Mutating a nanobody against a SnoaL-like domain-containing protein

The target is a SnoaL-like domain-containing protein from Actinomycetes, possibly a single domain of it: MSLTYQQQYVLDGLAGRAAILNLDARHNRLYSDGDLVGWITTFRHSGATYVRSGESFNDLRTAFDGGGGLRLVTVDHEIVVDGVDATQKCVALLLRDNQLQASGTFTDRLVYERGGWYFTSRALEWDHATRESALSV

The starting nanobody, numbered sequentially like the target, is: QVQLVESGGGLVQAGGSLRLSCAASGSSISNNIVGWYRQAPGKQRELVAAIFGGDGTYYADSVKGRFTISRDNAKNTVYLQMNSLKPGDTAVYYCNLLDFEKDIYDLYWGQGTQVTVSS

The predicted pose of the binder on its target:
Amino acid sequence: MSLTYQQQYVLDGLAGRAAILNLDARHNRLYSDGDLVGWITTFRHSGATYVRSGESFNDLRTAFDGGGGLRLVTVDHEIVVDGVDATQKCVALLLRDNQLQASGTFTDRLVYERGGWYFTSRALEWDHATRESALSV
Amino acid sequence: QVQLVESGGGLVQAGGSLRLSCAASGSSISNNIVGWYRQAPGKQRELVAAIFGGDGTYYADSVKGRFTISRDNAKNTVYLQMNSLKPGDTAVYYCNLLDFEKDIYDLYWGQGTQVTVSS
Repeated sequence: MSLTYQQQYVLDGLAGRAAILNLDARHNRLYSDGDLVGWITTFRHSGATYVRSGESFNDLRTAFDGGGGLRLVTVDHEIVVDGVDATQKCVALLLRDNQLQASGTFTDRLVYERGGWYFTSRALEWDHATRESALSV
Repeated sequence: QVQLVESGGGLVQAGGSLRLSCAASGSSISNNIVGWYRQAPGKQRELVAAIFGGDGTYYADSVKGRFTISRDNAKNTVYLQMNSLKPGDTAVYYCNLLDFEKDIYDLYWGQGTQVTVSS
């Protein structure tokens, strides 16, 4: 086996993208299932941050607002892998009873550690104009 | 090495109460996250309540106001007080412990305890 440096770099990037998409799927399922303990494991063990519509959460346990009939879906994942670091931007859709409650954007940083990818930051900005009253119920 | 033993399950009539215990050994509950889950036949396991450092708690909407999670650090034990029980609360209840203090997540599960609520 003799892959060139360029071939290996492309393969590592593709593998990283695939793993990160799987992490997104797991994050979204755990959020939708209301599984706070599981949801935390999609983030790096220490130093991870979460921002929602400008509010920063120092403790992921207090940031969790999943379950309760909500379903989180993400689409249009733009992922850039650079070695053990990655960034992602994607569209977030939040549904209840198959009705769109909110749409917005995640802006993410990720790290590869100990055989897996983890979020080091997620910043969610809801794009909906009536964010304050219609979406906070 | 790390072991979790649930106890306190049983048969109870609707409207009754039970107190579940999750006794941990090999790891401390005081700085880690302990969750209570339940799984009814044919359904996915669901998180019911969790307790984490700083005495923060989480409850699923279906049990808010009826269930209370607490801990006794001296006994290294987490409790789930279940009041106003309904037949829909019938399930095997599991505790888990997420070791939050290490550089990598270690997740441990108990064997479960059956709760049956008769109507």

Every effect described here rests on a computed assessment of a predicted interface, so neither structures nor outcomes are measured.

What happens when the binder's isoleucine 33 goes to tyrosine in CDR1 and tyrosine 105 to leucine in CDR3? The pair is predicted to be very damaging compared with the starting design, the first baseline. There, Ile33 rests against target Val37 and Arg61, while Tyr105 lies against target Ile40, Thr41, His45 and Tyr118 and hydrogen-bonds to the backbone of Ile40 and Phe43. The mutant cannot be placed reliably, so crowding at 33 and the missing ring at 105 are both possible causes.

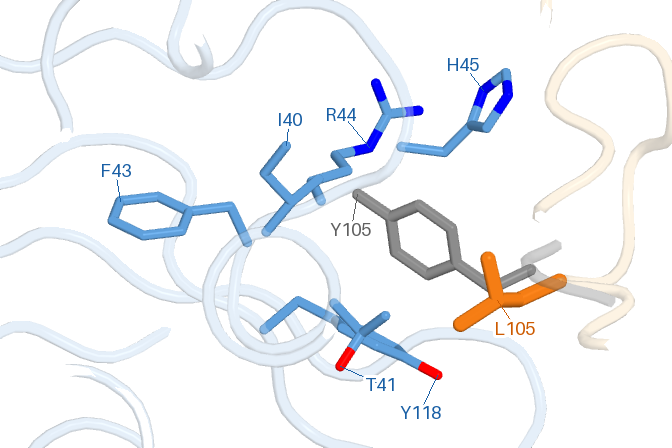
Tyrosine 105 to leucine, overlaid on the baseline pose near target Ile40 and His45, with the old side chain gray, the new orange and target residues blue. These views use one predicted model apiece and draw its polar contacts as dashes; a bond that most other predictions lack is treated as absent in the text.

How does the binder fare with lysine 102 to glycine and isoleucine 104 to valine, both in CDR3? It comes out behind in the prediction. Position 102 has no lasting target contact either way, and Val104 meets target Arg114 as Ile104 does. Farther off, binder Tyr58 loses target Phe64. Glycine may loosen the loop, but the local contacts do not explain the result.

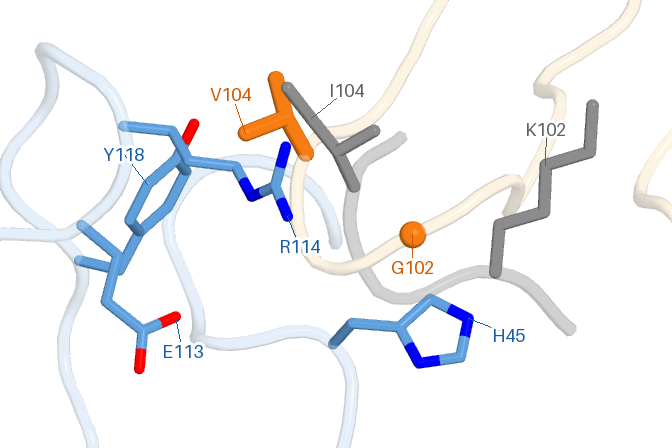
Isoleucine 104 to valine and lysine 102 to glycine, with target His45, Glu113 and Arg114.

What about isoleucine 104 to leucine with tyrosine 105 to phenylalanine? This is expected to hurt badly, and no dependable binding position emerges. Phenylalanine keeps the ring but lacks the hydroxyl that can bond to the target backbone, while leucine reshapes the side chain lying against target Arg114. Either could be responsible, conservative as both look.

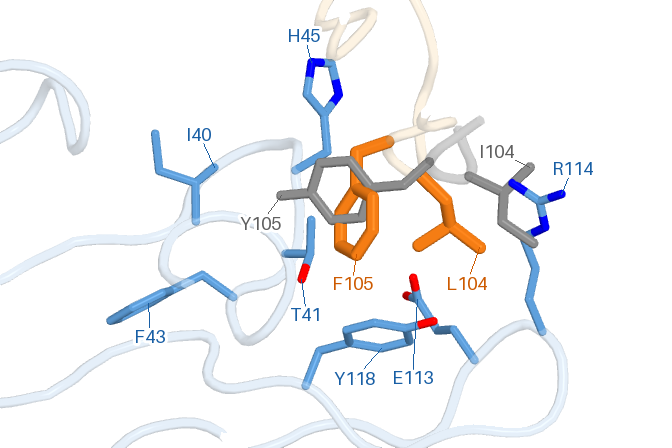
Tyrosine 105 to phenylalanine and isoleucine 104 to leucine, with target Ile40, Phe43 and Arg114.

What follows from alanine 50 to valine in CDR2 and leucine 98 to isoleucine in CDR3? The mutant is expected to be a much weaker binder. In the baseline, Ala50 grazes target Val37, and Leu98 presses against target Val37 and Thr41. Both replacements branch close to the backbone and may fit poorly against this target helix, though the predicted complex is too uncertain to show it.

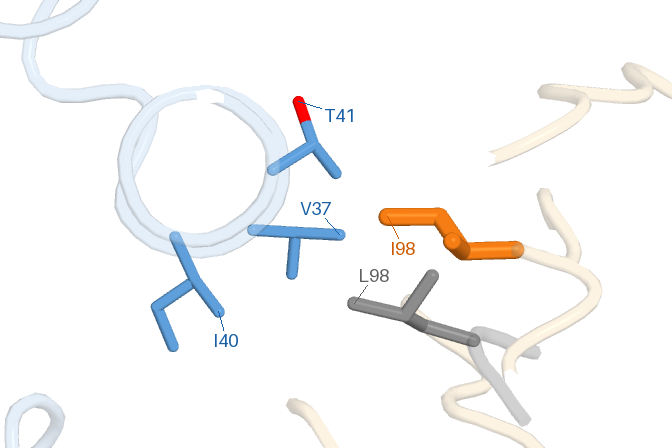
Leucine 98 to isoleucine, with target Val37, Ile40 and Thr41.

What if isoleucine 33 to tyrosine is paired with tyrosine 105 to arginine? The result falls far behind in the prediction, with no settled placement on the target. Arginine puts a flexible, charged chain where a ring covers target Ile40 and Thr41. The tyrosine at binder position 33, beside target Val37 and Arg61, is shared with the first mutant and could account for both losses.

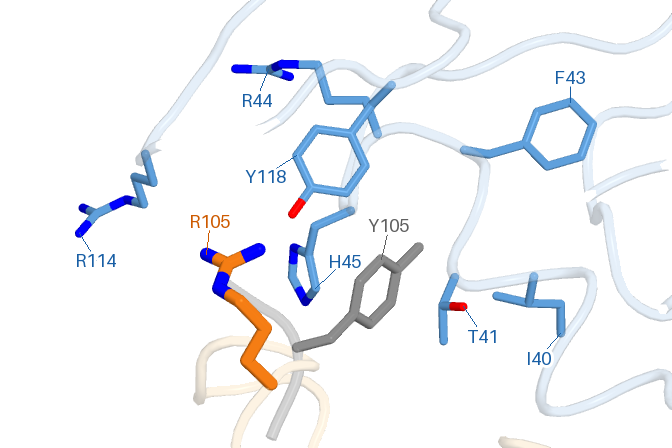
Tyrosine 105 to arginine, overlaid on the baseline pose near target Ile40, His45 and Arg114.

How do phenylalanine 52 to serine in CDR2 and isoleucine 104 to asparagine in CDR3 affect the design? They are predicted to be severely damaging. The baseline's Phe52 sits against target Leu36 and Arg61, and its Ile104 against target Arg114. Small polar groups probably cover leucine and the hydrocarbon stems of arginines less well, although the mutant's own contacts cannot be trusted.

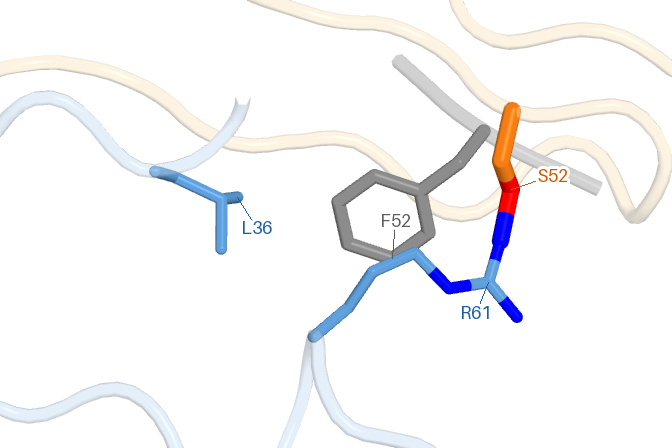
Phenylalanine 52 to serine, with target Leu36 and Arg61.

Where do phenylalanine 100 to serine and tyrosine 105 to asparagine leave the binder? Far behind in the prediction, and without a credible docking position. CDR3 loses the Phe100 ring, which only brushes target Ile40 and His45, and the much more engaged Tyr105 ring. Asparagine can form hydrogen bonds, but is probably too short to stand in for tyrosine.

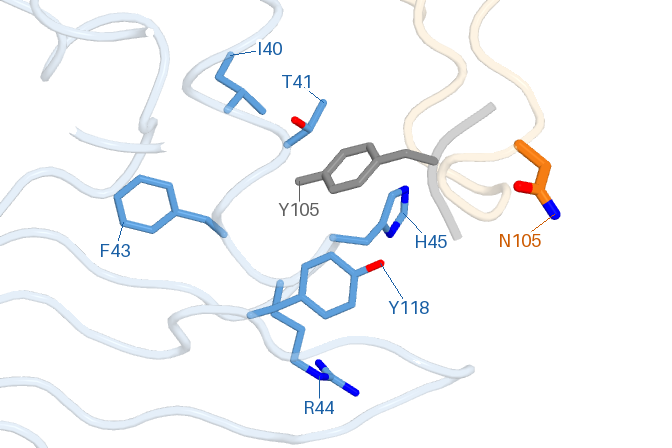
Tyrosine 105 to asparagine, overlaid on the baseline pose near target Ile40, Phe43 and Tyr118.

What is the effect of lysine 102 to threonine with tyrosine 105 to valine? The combination is expected to hurt. Val105 retains only target His45 among the tyrosine's partners, and binder Tyr58 loses target Phe64. The backbone of Thr102 gains a hydrogen bond to target His45, and binder Leu98 reaches target Ile40, but these gains apparently do not make up for the missing ring.

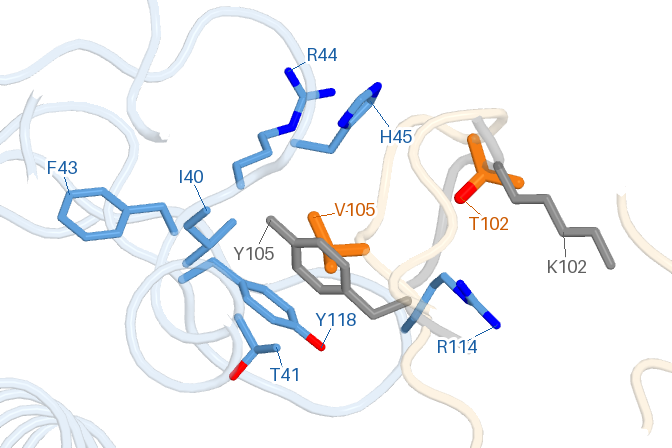
Tyrosine 105 to valine and lysine 102 to threonine, with target Ile40, His45 and Tyr118.

What comes of glutamate 101 to phenylalanine and lysine 102 to serine in CDR3? A much weaker binder is expected, and its position on the target is unresolved. Neither original residue holds a steady contact, so lost contacts offer no explanation. These charged residues may instead support the shape of the loop.

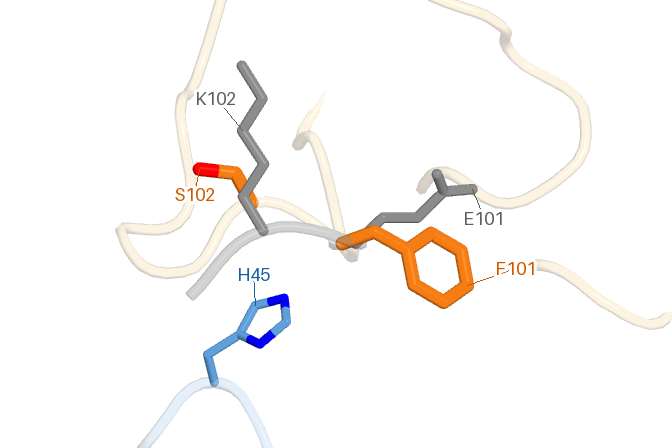
Lysine 102 to serine and glutamate 101 to phenylalanine, overlaid on the baseline pose near target His45.

How does CDR3 take tyrosine 105 to isoleucine and leucine 107 to phenylalanine? The mutations are predicted to be highly damaging and yield no reliable complex. Isoleucine offers neither the ring nor the hydroxyl that Tyr105 presents to the target. Leu107 only skims target Val37, and a bulkier ring there might crowd that helix.

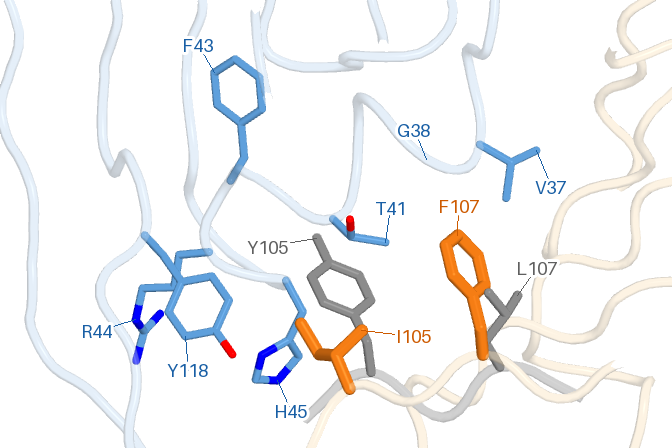
Tyrosine 105 to isoleucine and leucine 107 to phenylalanine, with target Val37, Thr41 and His45.

And phenylalanine 52 to glycine with aspartate 103 to asparagine? These are expected to hurt greatly. Glycine removes the CDR2 side chain that covers target Leu36 and Arg61, while asparagine removes the charge behind CDR3's salt bridge to target Arg114. Both are plausible costs, but they come together and the mutant's placement is uncertain.

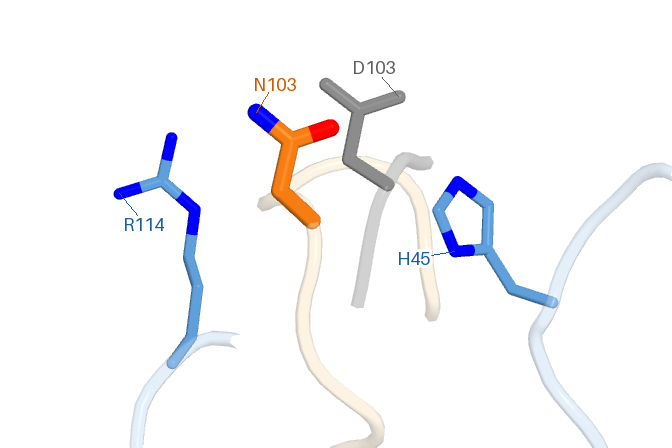
Aspartate 103 to asparagine, with target His45 and Arg114.

What happens with tyrosine 58 to lysine in CDR2, plus phenylalanine 100 to leucine, glutamate 101 to leucine and lysine 102 to asparagine in CDR3? This mutant comes out behind in the prediction. Lys58 still meets target Leu36, but loses the tyrosine's contact with target Phe64 and its hydrogen bond to the Gly34 backbone. CDR3 engages target His45 more closely: Leu100 lies against it, Leu101 grazes it, and the backbones of Leu100 and Asn102 bond to it. Losing the ring at 58 may outweigh those additions.

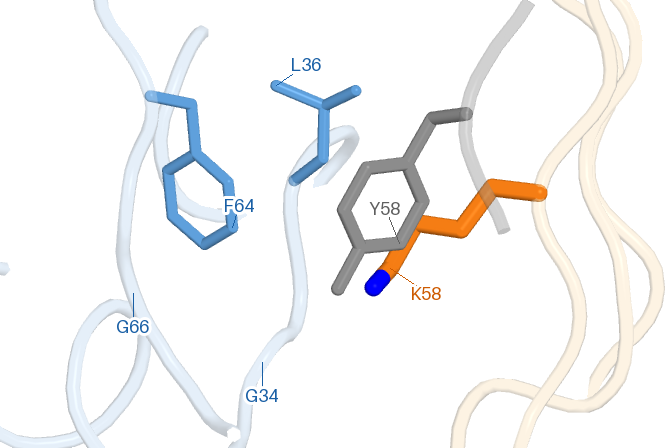
Tyrosine 58 to lysine, with target Gly34, Leu36 and Phe64.

What do aspartate 99 to asparagine and aspartate 103 to threonine do in CDR3? They are expected to give a weaker binder, so the starting design remains the baseline. Position 99 has no stable contact before or after. Thr103 only brushes target His45 and Arg114, whereas Asp103 forms a salt bridge with the arginine, and binder Tyr105 also loses target Tyr118. The missing charge pair is a likely contributor.

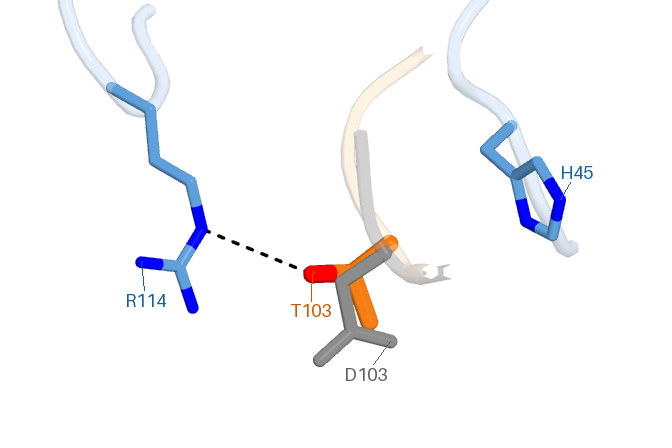
Aspartate 103 to threonine, with target His45 and Arg114.

How does the design respond to phenylalanine 52 to isoleucine and phenylalanine 100 to valine? The pair is predicted to be advantageous, and this mutant becomes the baseline. Ile52 keeps hydrophobic contact with target Leu36 and Arg61 and adds a hydrogen bond from its backbone to that arginine. Val100 lightly touches target Arg61 instead of Ile40 and His45, and binder Leu98 gains target Ile40. Binder Tyr105 loses target Tyr118 and its bonds to the Ile40 and Phe43 backbone, which suggests that these bonds are dispensable when the fit shifts elsewhere.

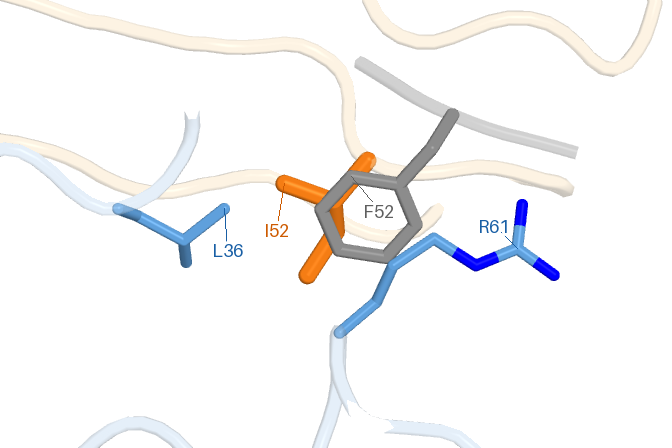
Phenylalanine 52 to isoleucine, with target Leu36 and Arg61.

What about isoleucine 52 to threonine and tyrosine 58 to phenylalanine, both in CDR2? The mutant comes out ahead in the prediction, and both mutations are carried forward. Thr52 preserves the isoleucine's contacts. Phe58 gives up the hydrogen bond to target Gly34 but stays against Leu36 and Phe64, so the ring seems to matter more than the hydroxyl. Binder Tyr105 now bonds to the backbone of target Ile40 and Arg44, which may contribute to the gain.

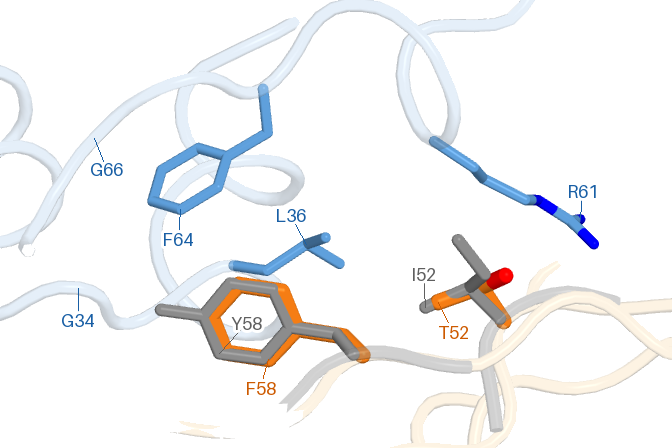
Tyrosine 58 to phenylalanine and isoleucine 52 to threonine, with target Gly34, Leu36, Arg61 and Phe64.

What if this baseline receives asparagine 96 to aspartate and tyrosine 105 to isoleucine in CDR3? That is expected to hurt severely, leaving no trustworthy arrangement of the two proteins. Isoleucine replaces a tyrosine that bonds to the target backbone and lies against Ile40, Thr41, Arg44 and His45. Binder Asn96 just reaches target Val37, and a charge beside that nonpolar side chain could add a penalty.

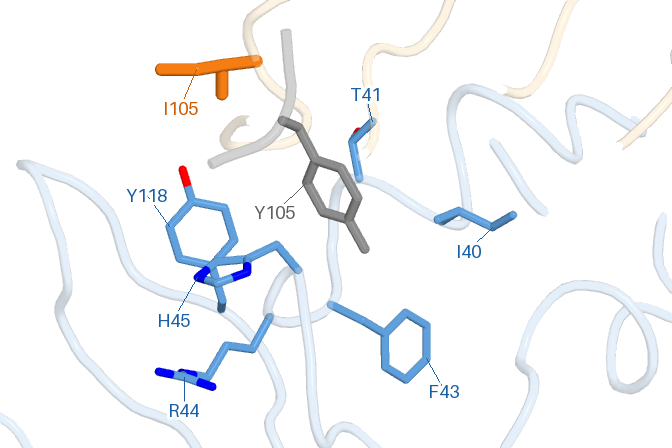
Tyrosine 105 to isoleucine, overlaid on the baseline pose near target Ile40, Arg44 and His45.

How does the binder fare with isoleucine 33 to methionine, threonine 52 to phenylalanine, valine 100 to asparagine and tyrosine 105 to tryptophan? It is expected to be a stronger binder and becomes the baseline. In CDR1, the flexible Met33 keeps target Val37 and Arg61 and also reaches Leu36. The restored Phe52 loses the backbone bond to target Arg61 but covers Thr62 as well as Leu36 and Arg61. Asn100 trades a glancing contact with target Arg61 for a hydrogen bond to the His45 backbone.

Trp105 keeps target Ile40, Thr41, Arg44 and His45, adds Tyr118, and bonds to the backbone of Phe43 instead of Ile40 and Arg44. Like tyrosine, it combines a flat ring with a hydrogen-bond donor, which may explain its fit. Binder Asp103 gains target His45, while binder Leu98 loses target Ile40. No single mutation can be given the credit.

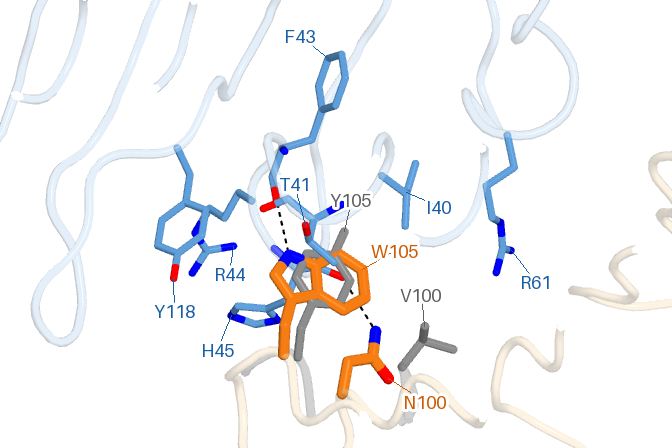
Tyrosine 105 to tryptophan and valine 100 to asparagine, with target Ile40, Phe43, His45 and Tyr118.

What results from glycine 35 to proline in CDR1, alanine 50 to leucine and phenylalanine 58 to valine in CDR2, and asparagine 96 to histidine in CDR3? The set is predicted to be very damaging and is not kept. Binder Gly35, Ala50 and Asn96 all lightly touch target Val37, so larger residues may leave it too little room. Valine also removes the ring that meets target Leu36 and Phe64. The complex is too uncertain to confirm either idea.

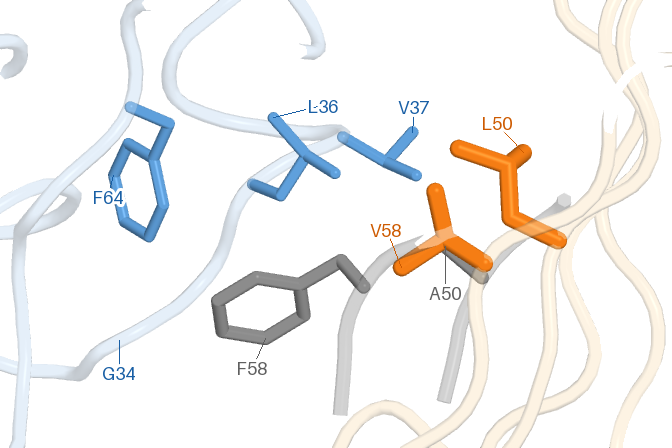
Phenylalanine 58 to valine and alanine 50 to leucine, with target Leu36, Val37 and Phe64.

The best design overall comes out far ahead of the start in the prediction, with a confidently modelled interface. It carries isoleucine 33 to methionine, tyrosine 58 to phenylalanine, phenylalanine 100 to asparagine and tyrosine 105 to tryptophan.

Its sequence is: QVQLVESGGGLVQAGGSLRLSCAASGSSISNNMVGWYRQAPGKQRELVAAIFGGDGTFYADSVKGRFTISRDNAKNTVYLQMNSLKPGDTAVYYCNLLDNEKDIWDLYWGQGTQVTVSS

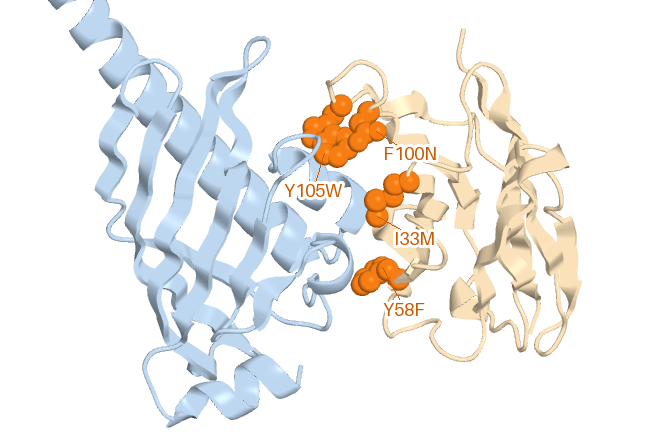
The whole final complex, with the target pale blue, the binder pale orange and side chains that differ from the start as orange spheres.

What does this target want from a binder? The predictions favor hydrophobic cover for target Leu36, Val37 and their neighbors, supplied by binder Met33, Phe52, Phe58, Leu98 and framework Leu47, with framework Tyr37 hydrogen-bonding to target Asp35. Binder position 58 appears to prefer an aromatic ring. Position 52 accepts phenylalanine, isoleucine or threonine, whereas mutants with serine or glycine there fall far behind.

Along the target stretch from Ile40 to His45, the predictions favor a large aromatic residue with a hydrogen-bond donor at binder position 105, either tryptophan or tyrosine. Nearby, binder Asn100 bonds to the backbone of target His45, and Ile104 lies against target Arg114. Binder Asp103 seems worth keeping: it forms a salt bridge with that arginine at the start, and its backbone bonds to target His45 and Arg114 in the best design.

The predictions disfavor mutants that put nonaromatic residues at binder positions 58 or 105, neutralize Asp103, or add bulk at positions 35, 50 and 96 around target Val37. Because every mutant combines mutations, each of these preferences is an inference.